# A nanobody against a GyrI-like domain

The surface this nanobody covers, on a GyrI-like small molecule binding domain-containing protein from Bacillales, combines an aspartate-rich stretch, a hydrophobic strand face and flanking helices. All structures and binding effects described here come from computer prediction, with no laboratory measurement behind them.

Target: MNINIKVYLHSKGTNFLQSGSFPVVNSEFKKDPNWTAAIAAYEWIQQIKINFAASEDFRIDLVVYNDDNDITELVRLIKPSS

Starting nanobody: EVQLVESGGGLVQAGGSLRLSCAASGRTDSLSPMGWFRQAPGKERTFVARIFWRGGVTYYADSVKGRFTISRDNAKNTVYLQMNSLKPEDTAIYYCAAKRLLSSSKDYDYWGQGTQVTVSS

Structure prediction before any mutation:
């Protein structure tokens, strides 16, 4: 199944929105929909950072899947270990 | 537990304006989004507008875009719906709704009792 993800990001003094449709494993999504969506969003944001050459001011402002599921704090918790 | 109480509904002529308020009480620190839905007689309840806790990001149904504005006062735990250029088609019971962060439910978790808005021609 597919989920729609919107990410509201900040980099290089600019706020911007990215939107995409992402396949997820049905059994994993049914078990923990918020976590499954957060992993997909996190991986996508890492790719955006590379493609956009993100700067030190990079910030995740809001992450939503399927219109009204705010998973921003969950995505922020996935940060890589230092 | 959260309680939502709407106010500000009433009778207004077409072209007029109303501002709805939704006061949230209880454990309100984890609500995102909050929003408004409406239900006309004999019809299903439909989405009107929502606002997210962070950054004041808002979304509107196409039928109200440009005429309605949703806003949030975090200090008062209150969400507003400014309704301008009202039309008879806007006549409905307006419900405030809120979703707890990381809720896995497809529906909003908390609903108000509704406030009637009637727009006469």

Numbering runs sequentially along each chain, without an antibody scheme. Target residues are marked as such, and all others belong to the binder. Each candidate is built from and compared with the incumbent, the best design so far.

## The acidic centre

Q: What follows from S to H at position 32 (CDR1) with R to Y at position 50 (CDR2)?

A: Predicted binding is greatly reduced, and no reliable pose emerges. In the incumbent, S32 hydrogen-bonds to target D70 and R50 forms a salt bridge with target D68. Tyrosine cannot supply that positive charge, though either change could be responsible.

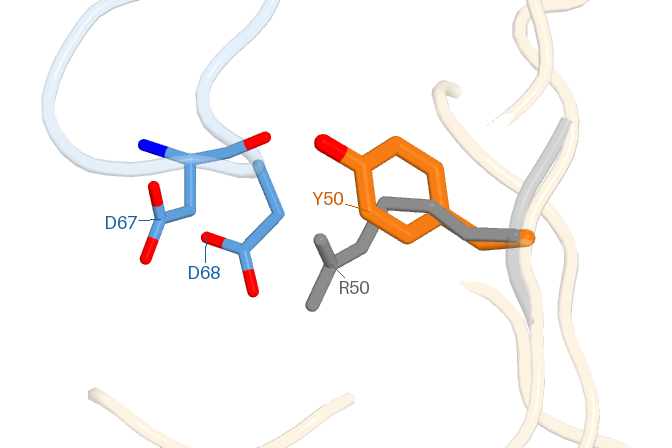
R to Y at position 50 near target D67 and D68, with the old side chain gray, the new one orange and target residues blue. Each close-up shows one of several predicted models, with close polar atoms joined by dashes; a bond that most other predictions lack is treated as absent in the text.

Q: What about S to D at position 32 with L to F at position 102 (CDR3)?

A: Predicted binding is improved, and this candidate becomes the incumbent. F102 keeps the backbone hydrogen bond to target N34 and the contact with target L74, but leaves target I71. D32 trades a hydrogen bond for a like charge beside target D70, which gains a salt bridge from R54. That bridge or the larger hydrophobic ring may outweigh the repulsion.

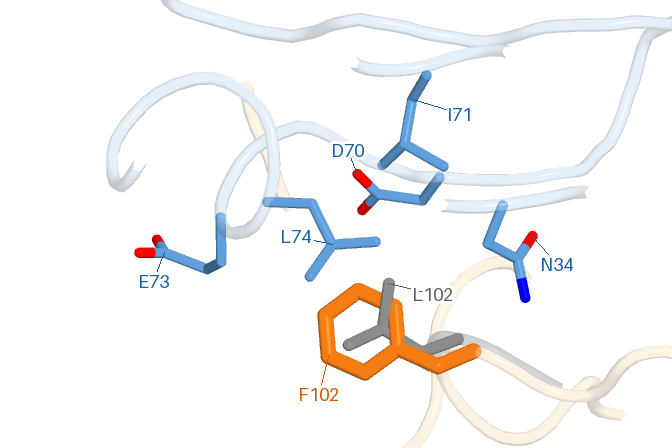
L to F at position 102 among target N34, I71 and L74.

Q: How does CDR3 respond to K to S at position 99 with L to V at position 101?

A: Computed binding drops steeply, leaving no trustworthy placement. K99 normally makes a salt bridge with target D68 and a hydrogen bond to target N69, while L101 rests against target D70. Both replacements are shorter and may fall out of reach, and serine also lacks the charge.

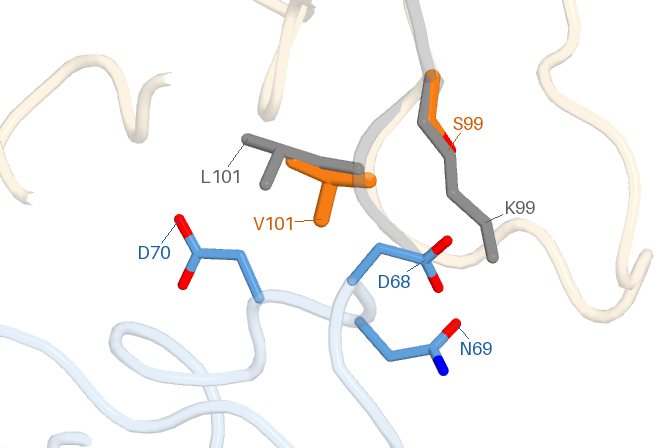
K to S at position 99 and L to V at position 101, near target D68, N69 and D70.

Q: What happens with L to Y at position 101 and Y to V at position 108, both in CDR3?

A: The modelled interaction gets much weaker, and its geometry is uncertain. A bulky ring replaces the leucine at target D70, while a small valine replaces the ring at target D68. Crowding, lost coverage or both could be at work.

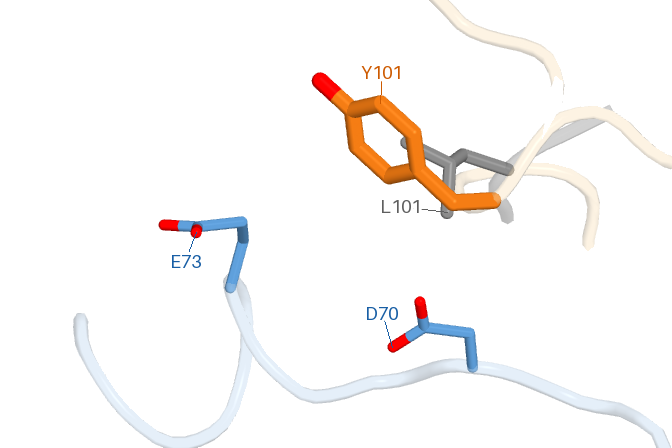
L to Y at position 101 beside target D70 and E73.

## The edges of the footprint

Q: What comes of Y to F at position 59 (CDR2) with S to T at position 104 (CDR3)?

A: Computed binding goes up, and both changes carry forward. F59 stays against target K6 but loses the hydrogen bond to target Y8. T104 meets target P33, whereas serine had no consistent partner. Threonine's extra methyl group plausibly suits that nonpolar ring, although neither change is tested alone.

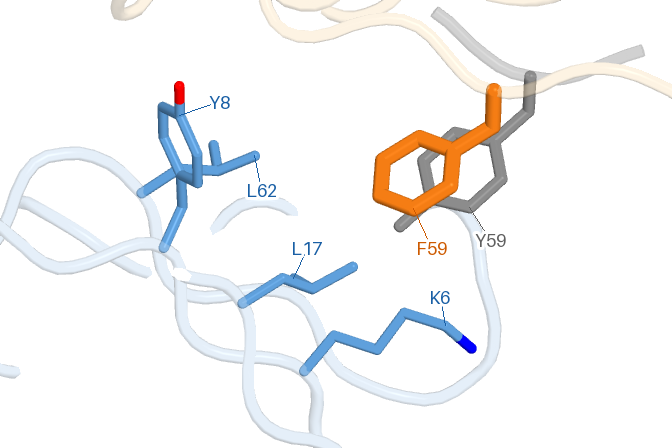
Y to F at position 59 near target K6 and Y8.

Q: What does S to P at position 105 (CDR3) do by itself?

A: Predicted binding is reduced. S105 has no lasting contact, while proline reaches target P33 and Y65 and makes a backbone hydrogen bond to target N69. S103 also gains a backbone bond to target N34. However, K99 loses its bonds to target D68 and N69, and T104 leaves target P33. The rigid proline seems to reshape the loop, buying new contacts with more valuable ones.

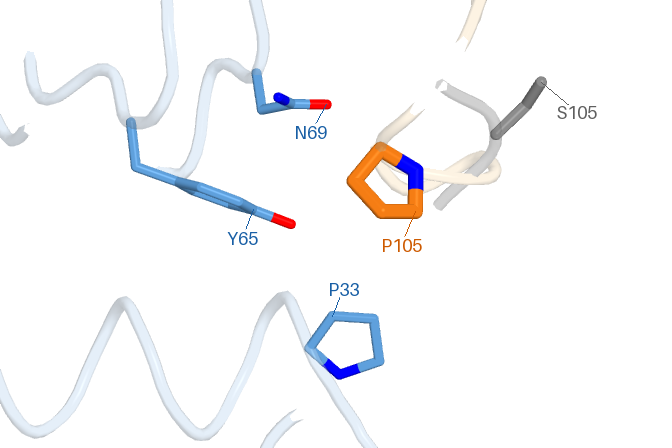
S to P at position 105 beside target P33, Y65 and N69.

Q: What is the effect of D to S at position 32 with F to Y at position 59?

A: The modelled interaction gets weaker. These reversions restore the hydrogen bonds to target D70 and Y8 and remove a like-charge pairing, so the contacts do not explain the decline. At least one of the earlier changes at these positions appears to contribute.

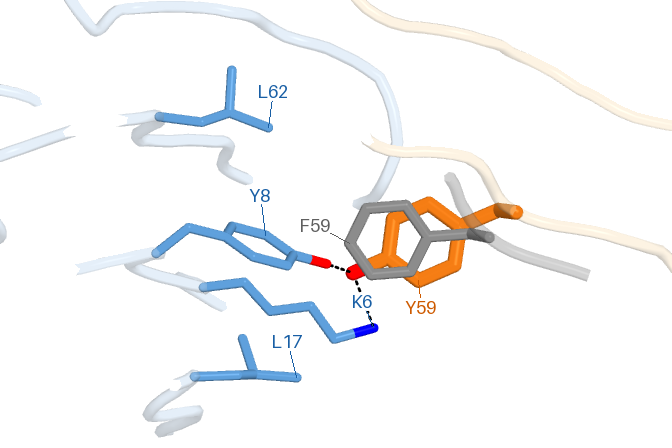
F to Y at position 59 near target K6 and Y8.

Q: How does L to Y at position 101 fare with S to R at position 103 (CDR3)?

A: Computed binding goes down sharply. Y101 keeps contact with target D70, reaches target E73 and makes a backbone hydrogen bond to target N34, but F102 comes away from target L74. Position 103 merely shifts from grazing target N69 to grazing target N34. The larger residues may displace a useful hydrophobic contact.

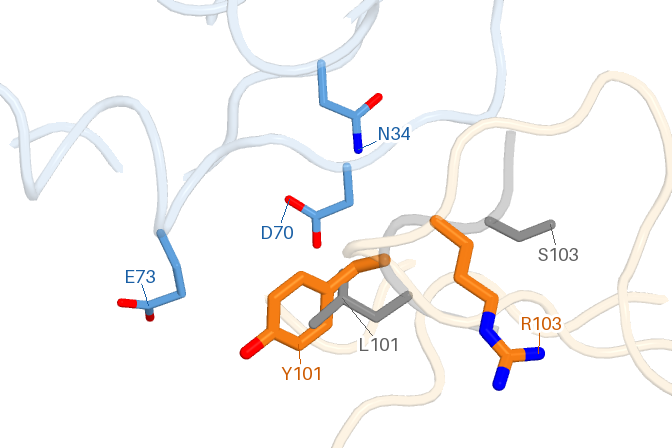
L to Y at position 101 and S to R at position 103, with target N34, D70 and E73.

## The loops around target D68 and D70

Q: What results from P to Y at position 33 (CDR1) with R to P at position 54 (CDR2)?

A: Predicted binding falls a long way, with no dependable pose. The incumbent's P33 sits against target D68, and R54 lies along target L62 and T72, forming salt bridges with target D70 and E73. Besides removing that charge, moving prolines may alter both loop shapes.

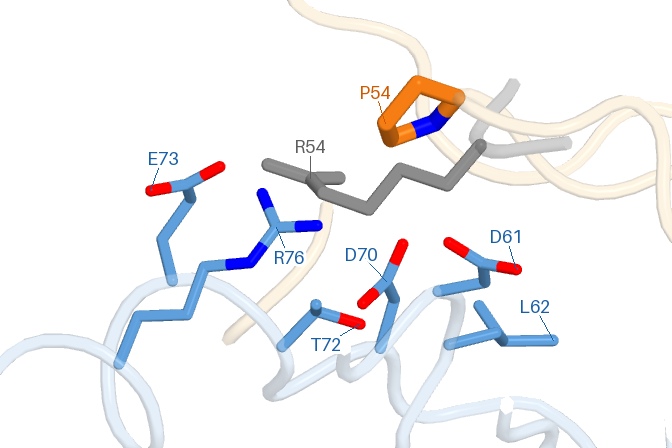
R to P at position 54 near target L62, D70, T72 and E73.

Q: What about K to G at position 99 with Y to W at position 108?

A: The modelled interaction is far weaker and has no settled arrangement. Both original residues contact target D68. Glycine removes the lysine's salt bridge and may loosen CDR3, while tryptophan needs more room than tyrosine.

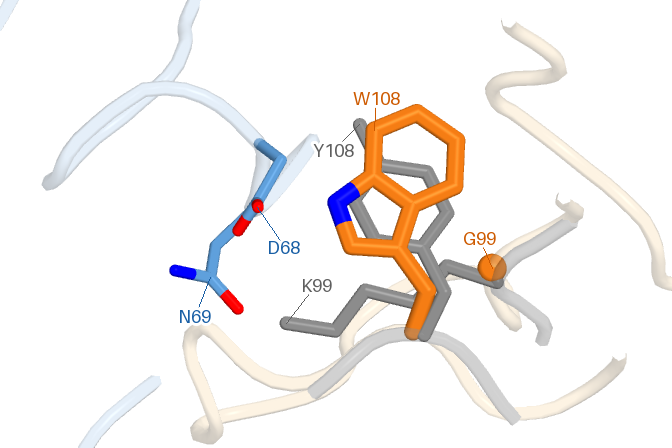
K to G at position 99 and Y to W at position 108, near target D68 and N69.

Q: How do F to I at position 52 (CDR2) and T to H at position 104 fare?

A: Predicted binding is heavily reduced, and the complex cannot be placed with confidence. F52 spans target L62, V64, D68 and D70, a surface that branched isoleucine may cover less well. Histidine also puts a larger, polar ring where threonine meets target P33.

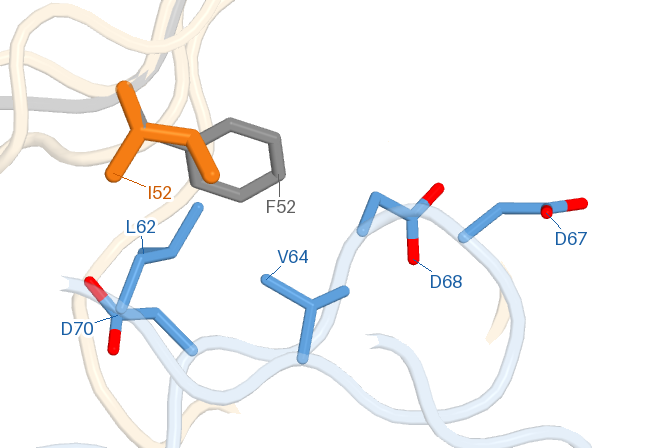
F to I at position 52 over target L62, V64, D68 and D70.

Q: What follows from F to Y at position 52 with F to W at position 102?

A: Computed binding plunges, and no credible pose remains. Both residues stay aromatic, but a hydroxyl is added near target L62 and V64, and a wider ring near target L74. One of these sites may have little room to spare.

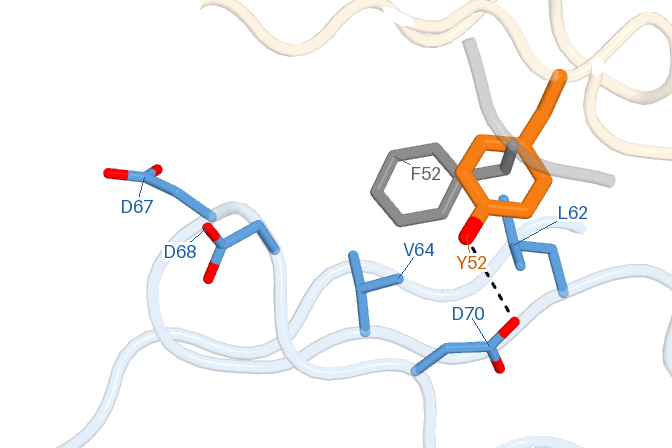
F to Y at position 52 over target L62, V64, D68 and D70.

Q: What happens with V to E at position 57 (CDR2) and Y to F at position 108?

A: The modelled interaction weakens greatly, without a reliable pose. V57 lies against target Y8 and L62, a nonpolar setting where a charge is probably costly. F108 retains the ring that meets target D68, but its missing hydroxyl could matter too.

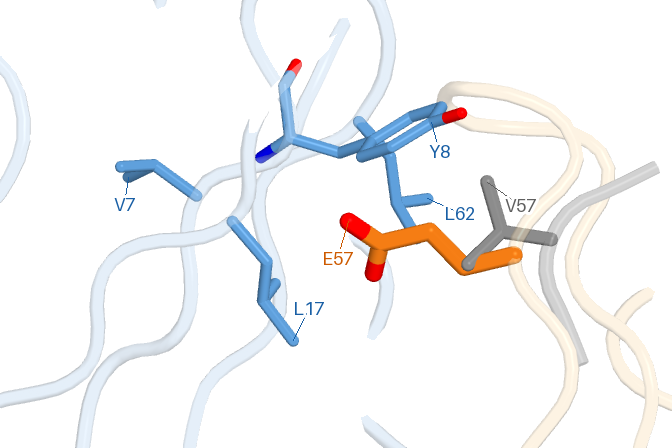
V to E at position 57 beside target Y8 and L62.

## The strand face and flanking helices

Q: What comes of F to L at position 59 with S to N at position 103?

A: Predicted binding is much reduced. Leucine only brushes target K6 and Y8, where phenylalanine rested against target K6, and position 103 still just skims target N69. R50 leaves target D67, yet R50 and Y108 gain bonds to target D68, and F102 settles against target N34. These contacts do not account for so large a loss.

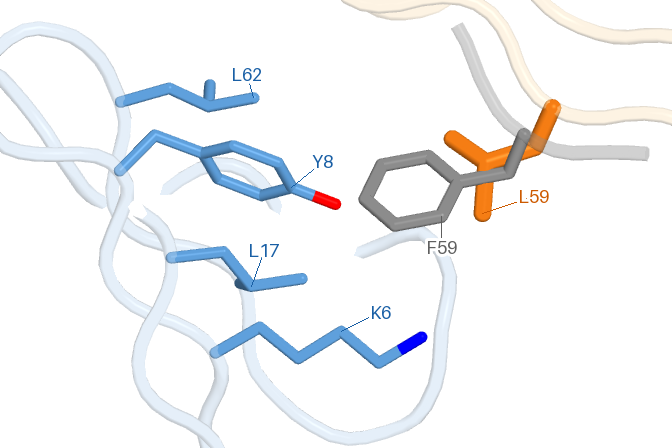
F to L at position 59 near target K6 and Y8.

Q: How about D to K at position 32 with V to L at position 57?

A: Computed binding goes far down. Despite its complementary charge, K32 hardly reaches target D68 and D70. L57 keeps valine's partners, target Y8 and L62, but F52 loses target D68 and T104 loses target P33. The longer side chains may nudge the binder out of position.

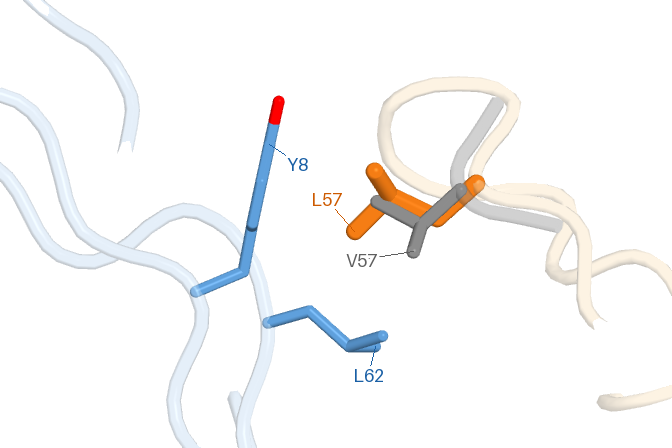
V to L at position 57 against target Y8 and L62.

Q: What does F to D at position 59 do by itself?

A: The modelled interaction gets stronger, making this the new incumbent. Aspartate gives up the contact with target K6 and only grazes target D67. Meanwhile R50 gains a hydrogen bond to the backbone of target D67, K99 presses against target D68, and Y108 hydrogen-bonds to that same aspartate. The benefit looks indirect, perhaps because D59 helps position R50.

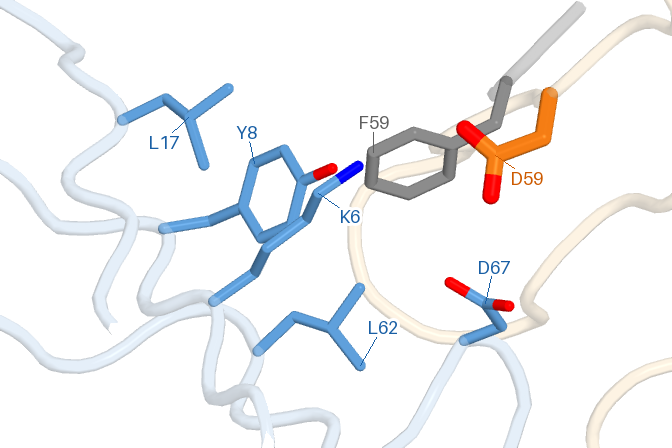
F to D at position 59 with target K6, Y8 and D67.

Q: What results from F to P at position 52 with T to P at position 104?

A: Predicted binding suffers a large loss, and the pose is unresolved. Proline is unlikely to match phenylalanine's reach across target L62 and V64 to the aspartates. The other proline may distort CDR3 where threonine meets target P33.

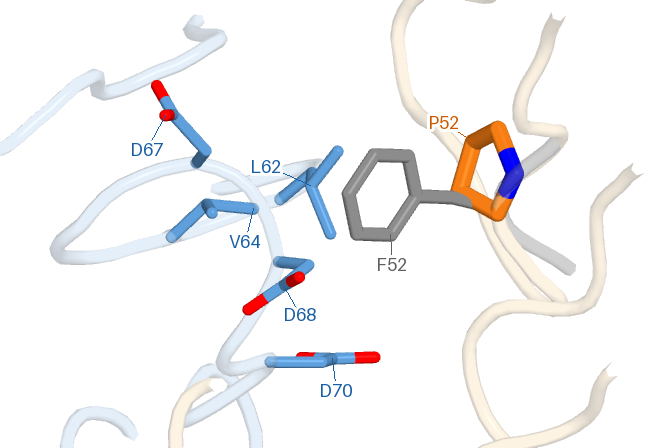
F to P at position 52 near target L62, V64, D68 and D70.

Q: What is the effect of P to S at position 33 with F to L at position 102?

A: Computed binding goes down steeply, and the nanobody adopts another pose. Position 33 loses target D68, position 102 loses target N34 and L74, and neither finds a stable new partner. Serine may let CDR1 relax from a shape that proline holds.

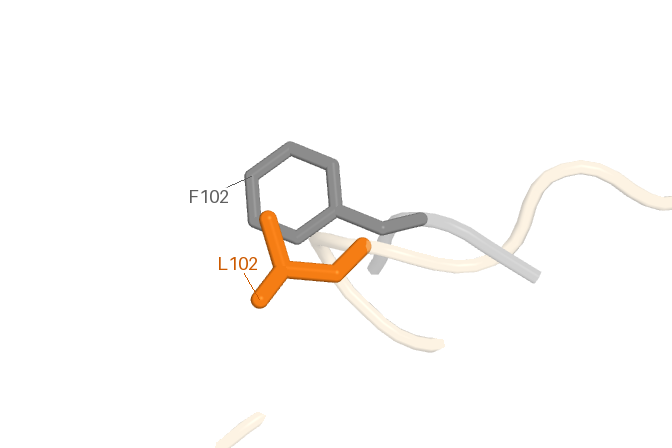
F to L at position 102, with no target residue near enough to draw.

Q: How does R to K at position 54 fare with F to L at position 102?

A: Predicted binding is essentially unchanged, so the incumbent stays. K54 touches target E73 without arginine's salt bridges, but also avoids the like charge of target R76. L102 keeps the backbone bond to target N34 and lies against target I71 and L74. Leucine's fit here suggests that serine at position 33 drives the previous candidate's loss.

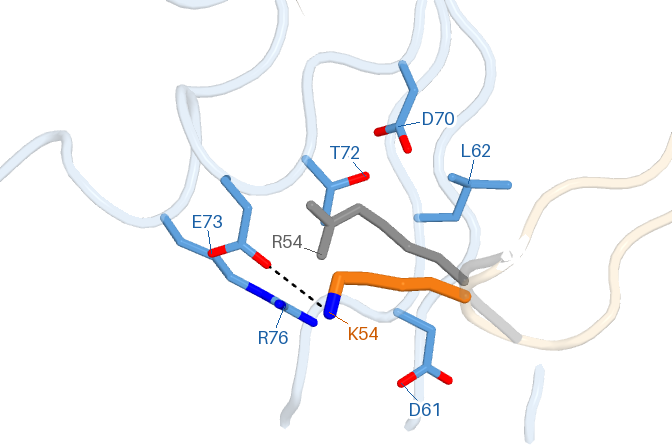
R to K at position 54 near target D70, E73 and R76.

## What this target wants

The best design overall carries D32, D59, F102 and T104. Its predicted binding is much stronger than the starting nanobody's, and its modelled interface is moderately confident.

Final nanobody: EVQLVESGGGLVQAGGSLRLSCAASGRTDSLDPMGWFRQAPGKERTFVARIFWRGGVTDYADSVKGRFTISRDNAKNTVYLQMNSLKPEDTAIYYCAAKRLFSTSKDYDYWGQGTQVTVSS

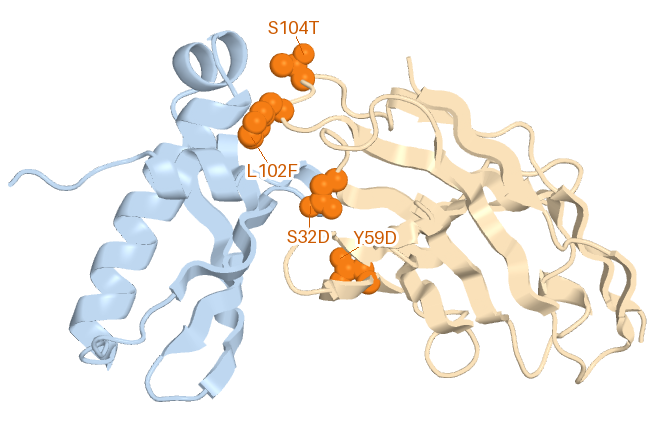
The final complex, with the target pale blue, the binder pale orange and the changed side chains as orange spheres.

The predictions favor surrounding target D68 with positive charges at R50 and K99, a compact P33 and the ring and hydroxyl of Y108. They favor phenylalanine at position 52 over target L62 and V64, a small hydrophobic V57 by target Y8, and L101 against target D70. Most of this evidence comes from paired changes, so individual requirements remain inferences.

Toward the edges, the predictions favor phenylalanine or leucine at position 102, threonine at position 104 and a long, basic residue at position 54. Aspartate at position 59 is the only gain isolated by a single change, and the best design also keeps aspartate at position 32 despite the acidic surface.

The predictions argue against proline at position 105, bulkier residues at positions 57 and 101, and stripping positive charge from around target D68. A new hydrogen bond or an opposite charge does not by itself ensure stronger computed binding, since the neighbouring contacts must also hold.